A minibinder against a YdhG-like protein from Archangiaceae

The target was a YdhG-like domain-containing protein from Archangiaceae, possibly a single domain of the full protein. The site was a patch of β-strands and adjoining loops, where aromatic and aliphatic side chains lay among several basic ones.

Target sequence: MAARKTQAKKASAKKAPAKKTKASAPKKSGPEEVAEYLKQLEHPLKAEIEAVRELILGANRKIAERVKWNAPSFYYQQDLAAFHLRPRDCVHVVFVFPQGTMPADRFGFLEGDYKDRRMARFRSMAEIQEHKAGLVKLVNHWVRAIDQLSAA

Starting binder, 66 residues: SISREILRKFTLRELLALEAALVALYDAGGLDDAGRRFANDTYWNVQMEKDRQREEREARRERGEQ

The two are predicted to dock like this:
Amino acid sequence: MAARKTQAKKASAKKAPAKKTKASAPKKSGPEEVAEYLKQLEHPLKAEIEAVRELILGANRKIAERVKWNAPSFYYQQDLAAFHLRPRDCVHVVFVFPQGTMPADRFGFLEGDYKDRRMARFRSMAEIQEHKAGLVKLVNHWVRAIDQLSAA
Amino acid sequence: SISREILRKFTLRELLALEAALVALYDAGGLDDAGRRFANDTYWNVQMEKDRQREEREARRERGEQ
Repeated sequence: MAARKTQAKKASAKKAPAKKTKASAPKKSGPEEVAEYLKQLEHPLKAEIEAVRELILGANRKIAERVKWNAPSFYYQQDLAAFHLRPRDCVHVVFVFPQGTMPADRFGFLEGDYKDRRMARFRSMAEIQEHKAGLVKLVNHWVRAIDQLSAA
Repeated sequence: SISREILRKFTLRELLALEAALVALYDAGGLDDAGRRFANDTYWNVQMEKDRQREEREARRERGEQ
């Protein structure tokens, strides 16, 4: 009776197939897709995920949201970030930096050494609040970098 | 992790199968830290490549290509 009954393994975005919208329905806006995705999401840090979502959106009015990479994601002309929801012990956000836009600054929270991305990992609401100013600075820095690429 | 360059060689069906395998592997609970990192990083790369292939297929249809 055993092994497969632990559907408590509510692993990540796999449980919330947001990209499975049916073709005959009216097309959902990005915010509607994300809201529906989050409604179905089971994650221990869901409130924290929603807090980070609001901080990113609130940081700059040019940022829009959609479901991409099977997760709530953020963009302006290019992809800015998305949640990685498989880790269950933190809010894991992947930030994407196209075409030499990788900042030298870690804004107090960016981790990793990938060529084109960095990660944020927040373990509590308190940690999110601690890094709020850095997160806002990062998003605005990113938007400026994208605007500069567009003006070239 | 399995890189995005390698995953570009997979079909969409193979990517979906890999995704399911990674989920099952992670959820089985036997991985050490390095294994969990590998699985999570590869899972992320699979999501990116899946969406890239779907977007390319849609773009080709919009241009009248096969």

The binder's third helix made most of the contacts, running past Lys68, Trp69, His84, Val94, Tyr114 and Arg117 of the target, while its second helix met the target's Arg86. All structures, and every verdict on whether binding rose, fell or held, came from computation rather than measurement. Each step made one swap in the reference, meaning the best design up to that point, and was compared with it.

1. W44M, in the third helix, made predicted binding stronger. The tryptophan had lain against the target's Trp69, Ala82, His84, Val94 and Arg117. Methionine kept only Trp69, His84 and Val94, while the binder's Gln47 gained a contact with the target's Asn70. A slimmer, more flexible hydrophobic side chain may have let the helix settle better. This design became the reference.

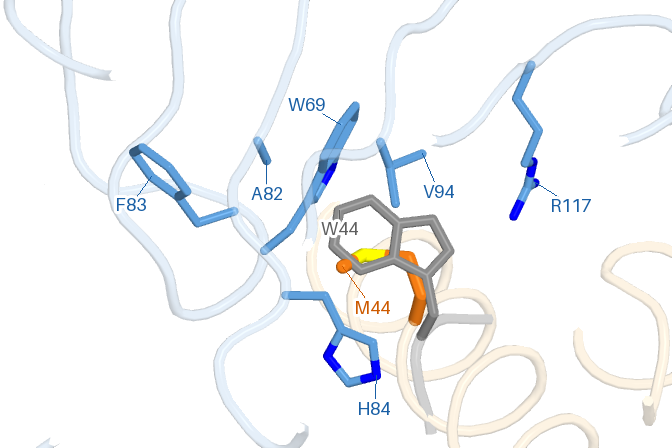
W44M is shown with the old side chain in gray, the new one in orange, and target residues including Trp69, His84 and Val94 in blue. Each close-up shows one of several predicted models, with close polar atoms joined by dashes; the discussion ignores those that don't recur across predictions.

2. With E55A, the modelled interaction got weaker. Glu55, far along the binder's third helix, had formed a salt bridge with the target's Lys68, and alanine found no lasting partner. Losing that charge pair was the likely cost.

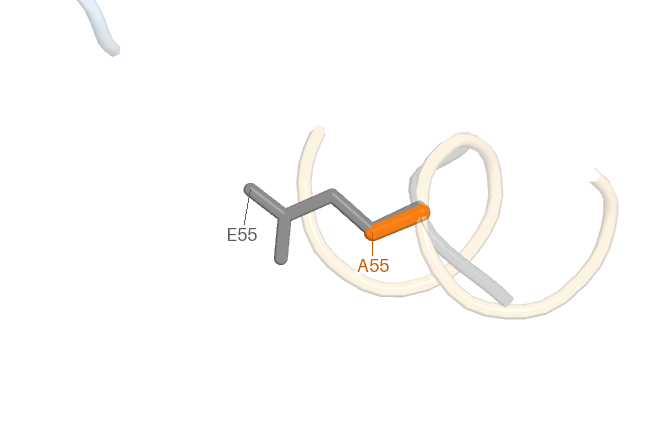
E55A is shown with the old binder laid onto the new pose and no target residue near enough to draw.

3. D51T weakened predicted binding. In the third helix, Asp51 had rested against the target's Lys68 and Trp69 and hydrogen-bonded to the Trp69 backbone. Threonine touched both residues but lacked that bond. The binder's Tyr43 and Gln47 also lost hold of target Asn70, and its Tyr26 left target Arg86, so the cost may have been spread across the interface.

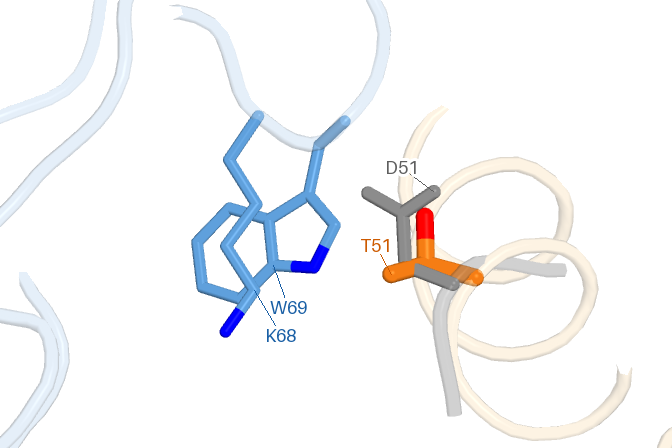
D51T is shown beside the target's Lys68 and Trp69.

4. Predicted binding was also weaker with D51H. Histidine stayed against the target's Lys68 and Trp69, again without the backbone bond. The salt bridge from binder Glu55 to Lys68 disappeared, as did the contacts of binder Tyr26 and Gln47 with target Arg86 and Asn70. Filling the space was apparently no substitute for a carboxylate.

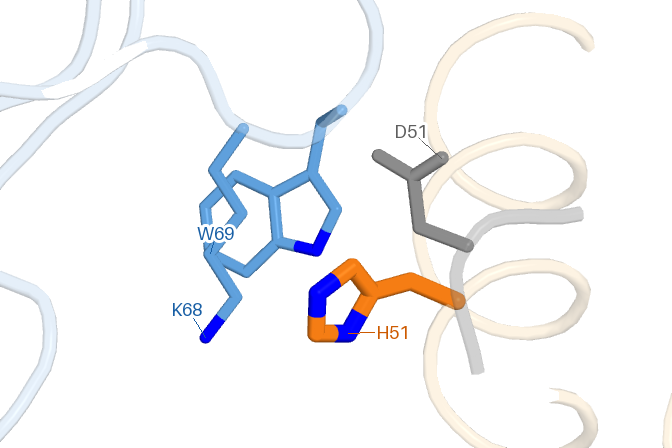
D51H is shown with target residues Lys68 and Trp69.

5. After Y26F, in the second helix, the modelled interaction got much weaker. Tyrosine had leaned on the target's Arg86 and Pro87, whereas phenylalanine reached only Arg86, and binder Gln47 lost target Asn70. The swap removed just a hydroxyl, which suggested that this group helped seat the ring against the loop.

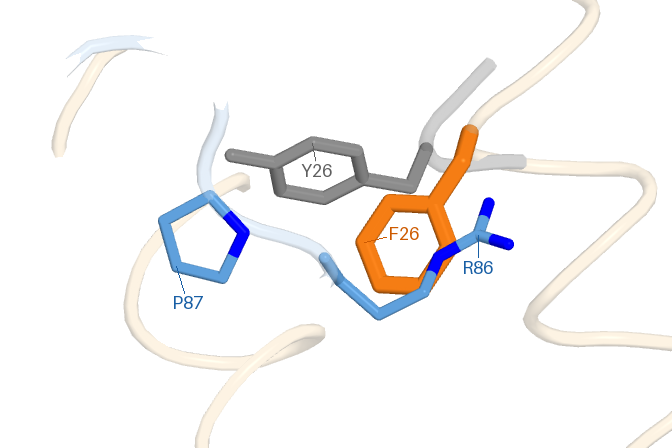
Y26F is shown next to the target's Arg86 and Pro87.

6. N45Q left predicted binding far weaker. Asn45, in the binder's third helix, had hydrogen-bonded to the target's Arg117; glutamine, one methylene longer, merely lay against it. The binder's Ser1, Arg4 and Arg37 picked up target Tyr114, Asp116 and Arg121, respectively, but its Tyr26 lost Arg86 and its Tyr43 and Gln47 lost Asn70. The extra length probably put the amide out of position.

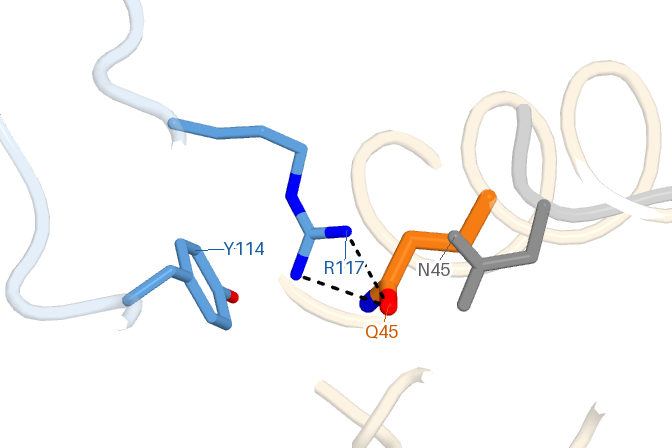
N45Q is shown with Tyr114 and Arg117 of the target.

7. The swap E19Q gave weaker predicted binding. Glu19, in the binder's second helix, had only grazed the target's Asn70, and glutamine made no persistent contact. Binder Asp51 traded its backbone bond for a salt bridge with target Lys68, while binder Tyr26 and Gln47 slipped off Arg86 and Asn70. The direct contacts at position 19 explained little, though its negative charge may have attracted this basic site from a distance.

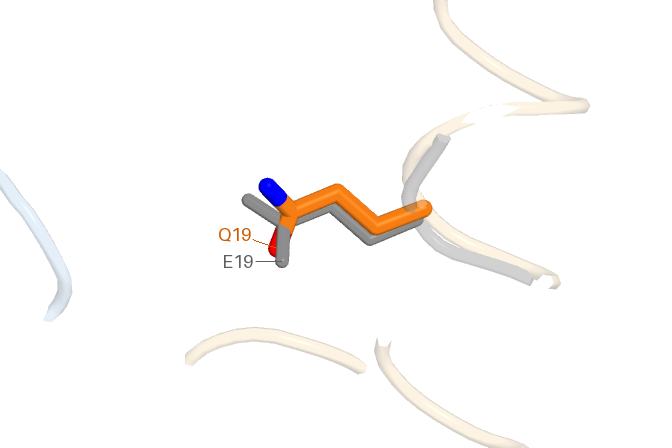
E19Q is shown with the old binder superimposed on the new pose, with no target residue close enough to appear.

8. M48E made the modelled interaction much weaker. Met48, in the binder's third helix, had nestled against the target's Trp69 and Arg117. The variant could not be placed reliably, so its contacts were unknown. A carboxylate might have paired with the arginine, but it was plausibly a poor replacement for a nonpolar chain beside the indole ring.

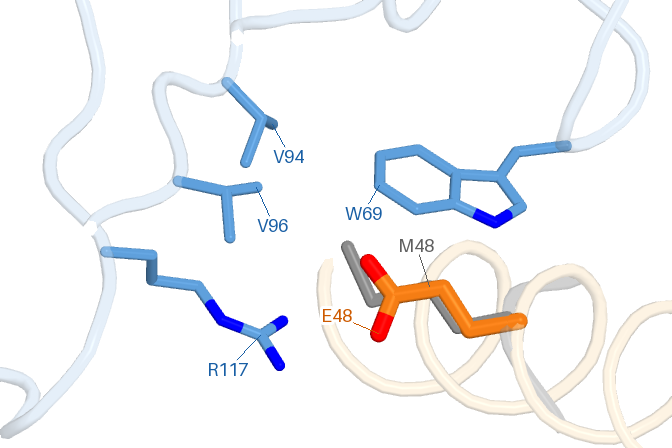
The M48E variant is laid onto the earlier design's pose, near target Trp69, Val94, Val96 and Arg117.

9. With N45S, predicted binding was weaker. Serine still hydrogen-bonded to the target's Arg117, and the binder's Ser1, Arg4 and Arg37 gained the same partners as in step 6. However, binder Asp51 lost its backbone bond, and binder Tyr26 and Gln47 lost Arg86 and Asn70. Perhaps the shorter side chain reached the arginine only at the expense of the fit elsewhere.

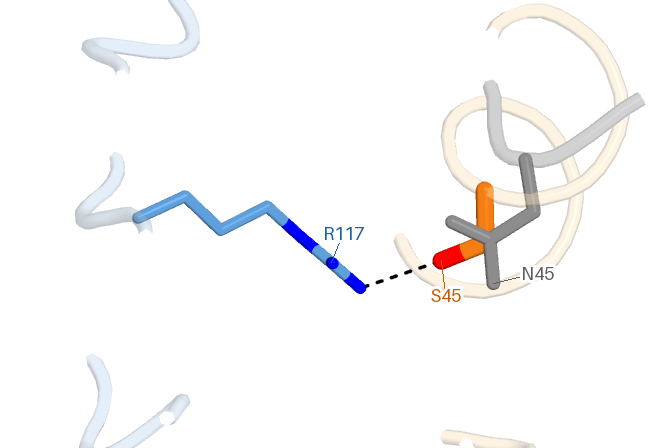
N45S is shown beside the target's Arg117.

10. N45D likewise weakened the modelled interaction. Aspartate turned the hydrogen bond with target Arg117 into a salt bridge. Binder Ser1 bonded to that arginine too, and binder Arg4 and Asp41 paired with target Asp116 and Arg121. These gains apparently did not compensate for binder Tyr26 leaving Arg86 and binder Tyr43 and Gln47 leaving Asn70.

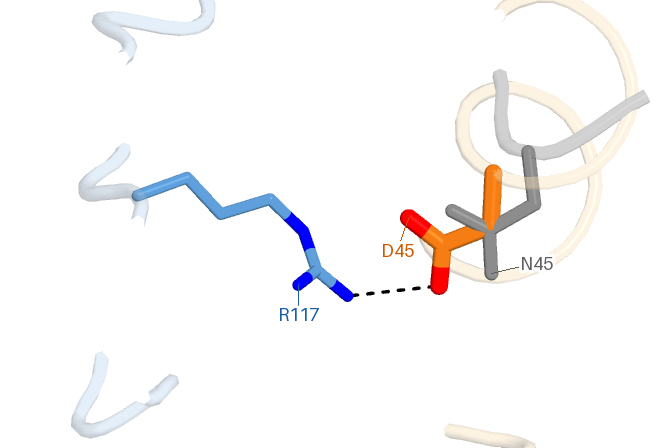
N45D is shown with Arg117 of the target.

11. Predicted binding became much weaker with E19R. Arginine had no stable partner where glutamate had brushed the target's Asn70. Binder Gln47 exchanged Asn70 for a hydrogen bond to the backbone of target Trp69, and binder Tyr26 lost Arg86. Taken with step 7, this pointed to electrostatics: removing the negative charge hurt, and reversing it hurt more.

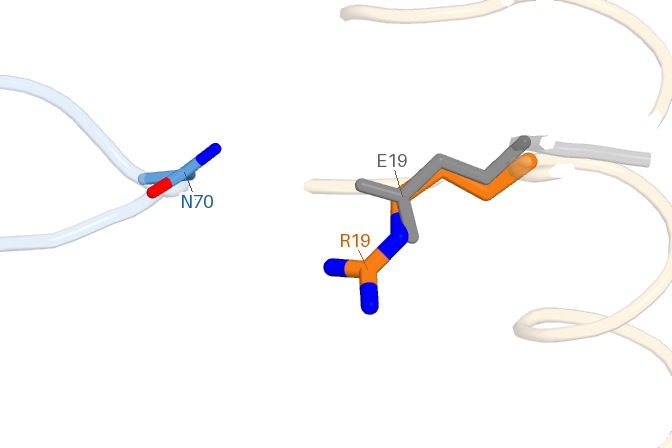
E19R is shown near the target's Asn70.

12. When M44R was tried, the modelled interaction got far weaker. Methionine had sat centrally, against the target's Trp69, His84 and Val94, and no dependable arrangement of the complex emerged with arginine. The likely trouble was burying a positive charge in a largely nonpolar spot close to the target's Arg117.

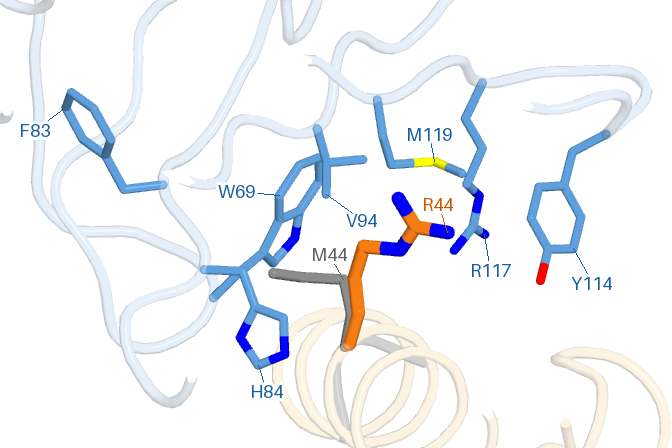
The M44R variant is laid onto the earlier design's pose, among target residues including Trp69, His84, Val94 and Arg117.

13. Q47R resulted in much weaker predicted binding. Gln47, in the binder's third helix, had fitted against the target's Trp69 and Asn70; with arginine, the binder's placement was uncertain. A longer, positive side chain may have crowded this loop or been repelled by its Lys68.

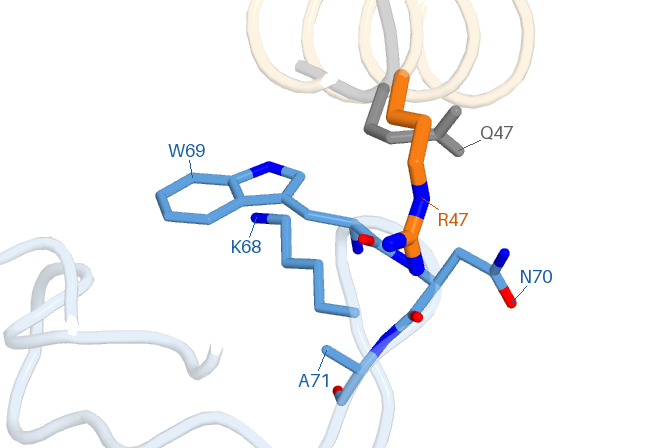
The Q47R variant is superimposed on the earlier design's pose, beside target Lys68, Trp69, Asn70 and Ala71.

14. The modelled interaction got much weaker with M48L. Methionine had contacted the target's Trp69 and Arg117, but the leucine variant gave no trustworthy pose for comparison. Since leucine and glutamate both fared badly here, hydrophobicity alone seemed insufficient, and methionine's unbranched reach probably mattered too.

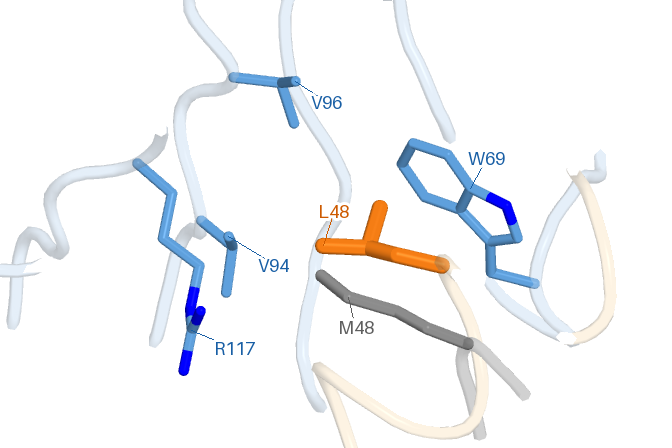
M48L is shown with the target's Trp69, Val94, Val96 and Arg117.

15. N45K made predicted binding far weaker. Lysine lost the hydrogen bond to target Arg117 and held no other contact. The binder shifted, and its Tyr43 came away from the target's His84. Charge repulsion probably added to the problem of length suggested by glutamine.

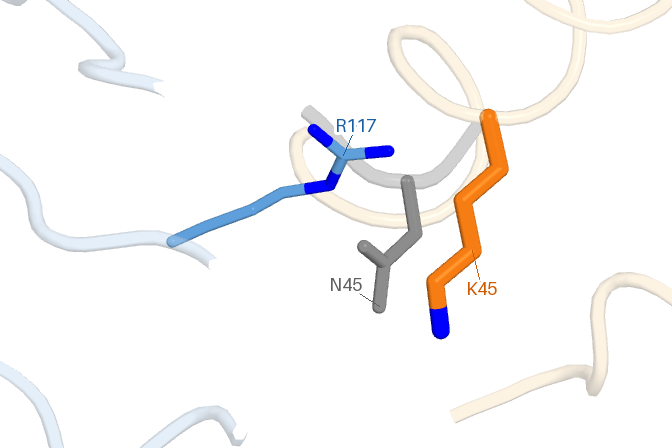
N45K is shown next to the target's Arg117.

16. After V23R, predicted binding was weaker. Val23, in the binder's second helix, had rested on the target's Arg86. The new arginine still touched it but brought two positive charges close together, a likely penalty. Binder Tyr43 and Gln47 also lost their contacts with target Asn70.

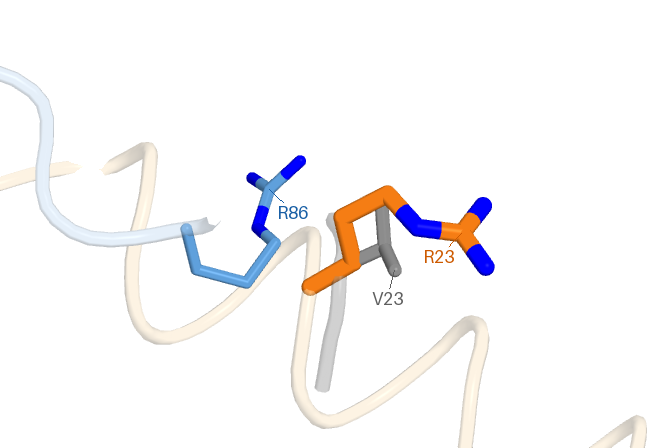
V23R is shown beside Arg86 of the target.

17. D51A weakened the modelled interaction. Alanine only skimmed the target's Lys68 and Trp69, and binder Tyr26 and Gln47 again lost Arg86 and Asn70. Like threonine and histidine, it gave up both the negative charge and the bond to the Trp69 backbone, so either loss could have been responsible.

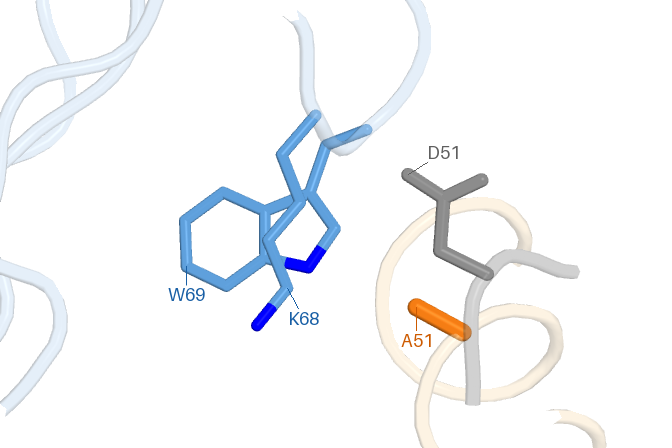
D51A is shown near the target's Lys68 and Trp69.

18. With D41V, predicted binding was much stronger. Asp41, in the binder's third helix, had hydrogen-bonded to the target's Tyr114, and valine lay against that residue instead. Binder Tyr26 gained a hydrogen bond to target His84 and binder Asn40 met target His92, although binder Met44 lost Val94. A small nonpolar group was probably cheaper to bury beside the aromatic ring than a carboxylate, and the new contacts may have helped. This design became the reference.

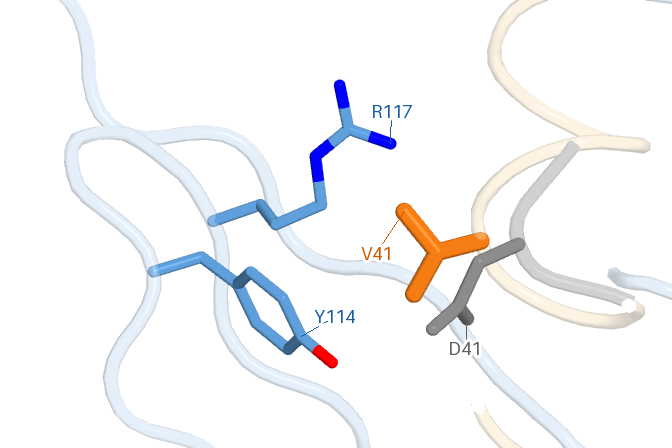
D41V is shown with the target's Tyr114 and Arg117.

The best design overall carried W44M and D41V. Its predicted binding was much stronger than that of the starting binder, and its interface was modelled with confidence.

Final binder: SISREILRKFTLRELLALEAALVALYDAGGLDDAGRRFANVTYMNVQMEKDRQREEREARRERGEQ

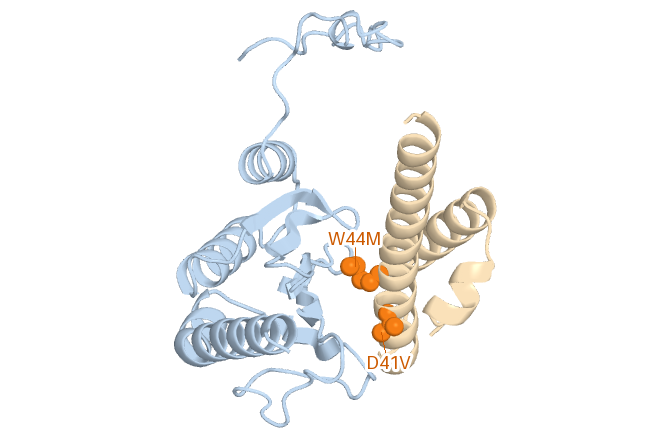
The whole final complex is shown with the target in pale blue, the binder in pale orange, and the side chains changed by W44M and D41V as orange spheres.

The predictions favored a nonpolar center on the binder's third helix: valine at 41 against the target's Tyr114, methionine at 44 against Trp69 and His84, and methionine at 48 against Trp69 and Arg117. Shape appeared to count as well, since methionine did better than tryptophan at 44 and far better than leucine at 48.

Around that center, they favored particular polar side chains. The binder's Asn45 bonded to the target's Arg117, its Gln47 lay against Trp69 and Asn70, its Asp51 bonded to the Trp69 backbone, and its Glu55 paired with Lys68. On the second helix, they preferred an acid at 19, valine over arginine at 23, and tyrosine with its hydroxyl at 26, beside the target's His84 and Arg86. In the final model the binder's Arg36 also paired with target Asp89, and its Asn40 and Tyr43 contacted His84, but those positions were never varied.

The predictions argued against new positive charge at binder positions 19, 23, 44, 45 and 47, against acids at 41, 45 and 48, and against removing the acids at 19, 51 and 55. On this basic site, they favored negative charge toward the edges of the interface and well-fitted neutral side chains in the middle.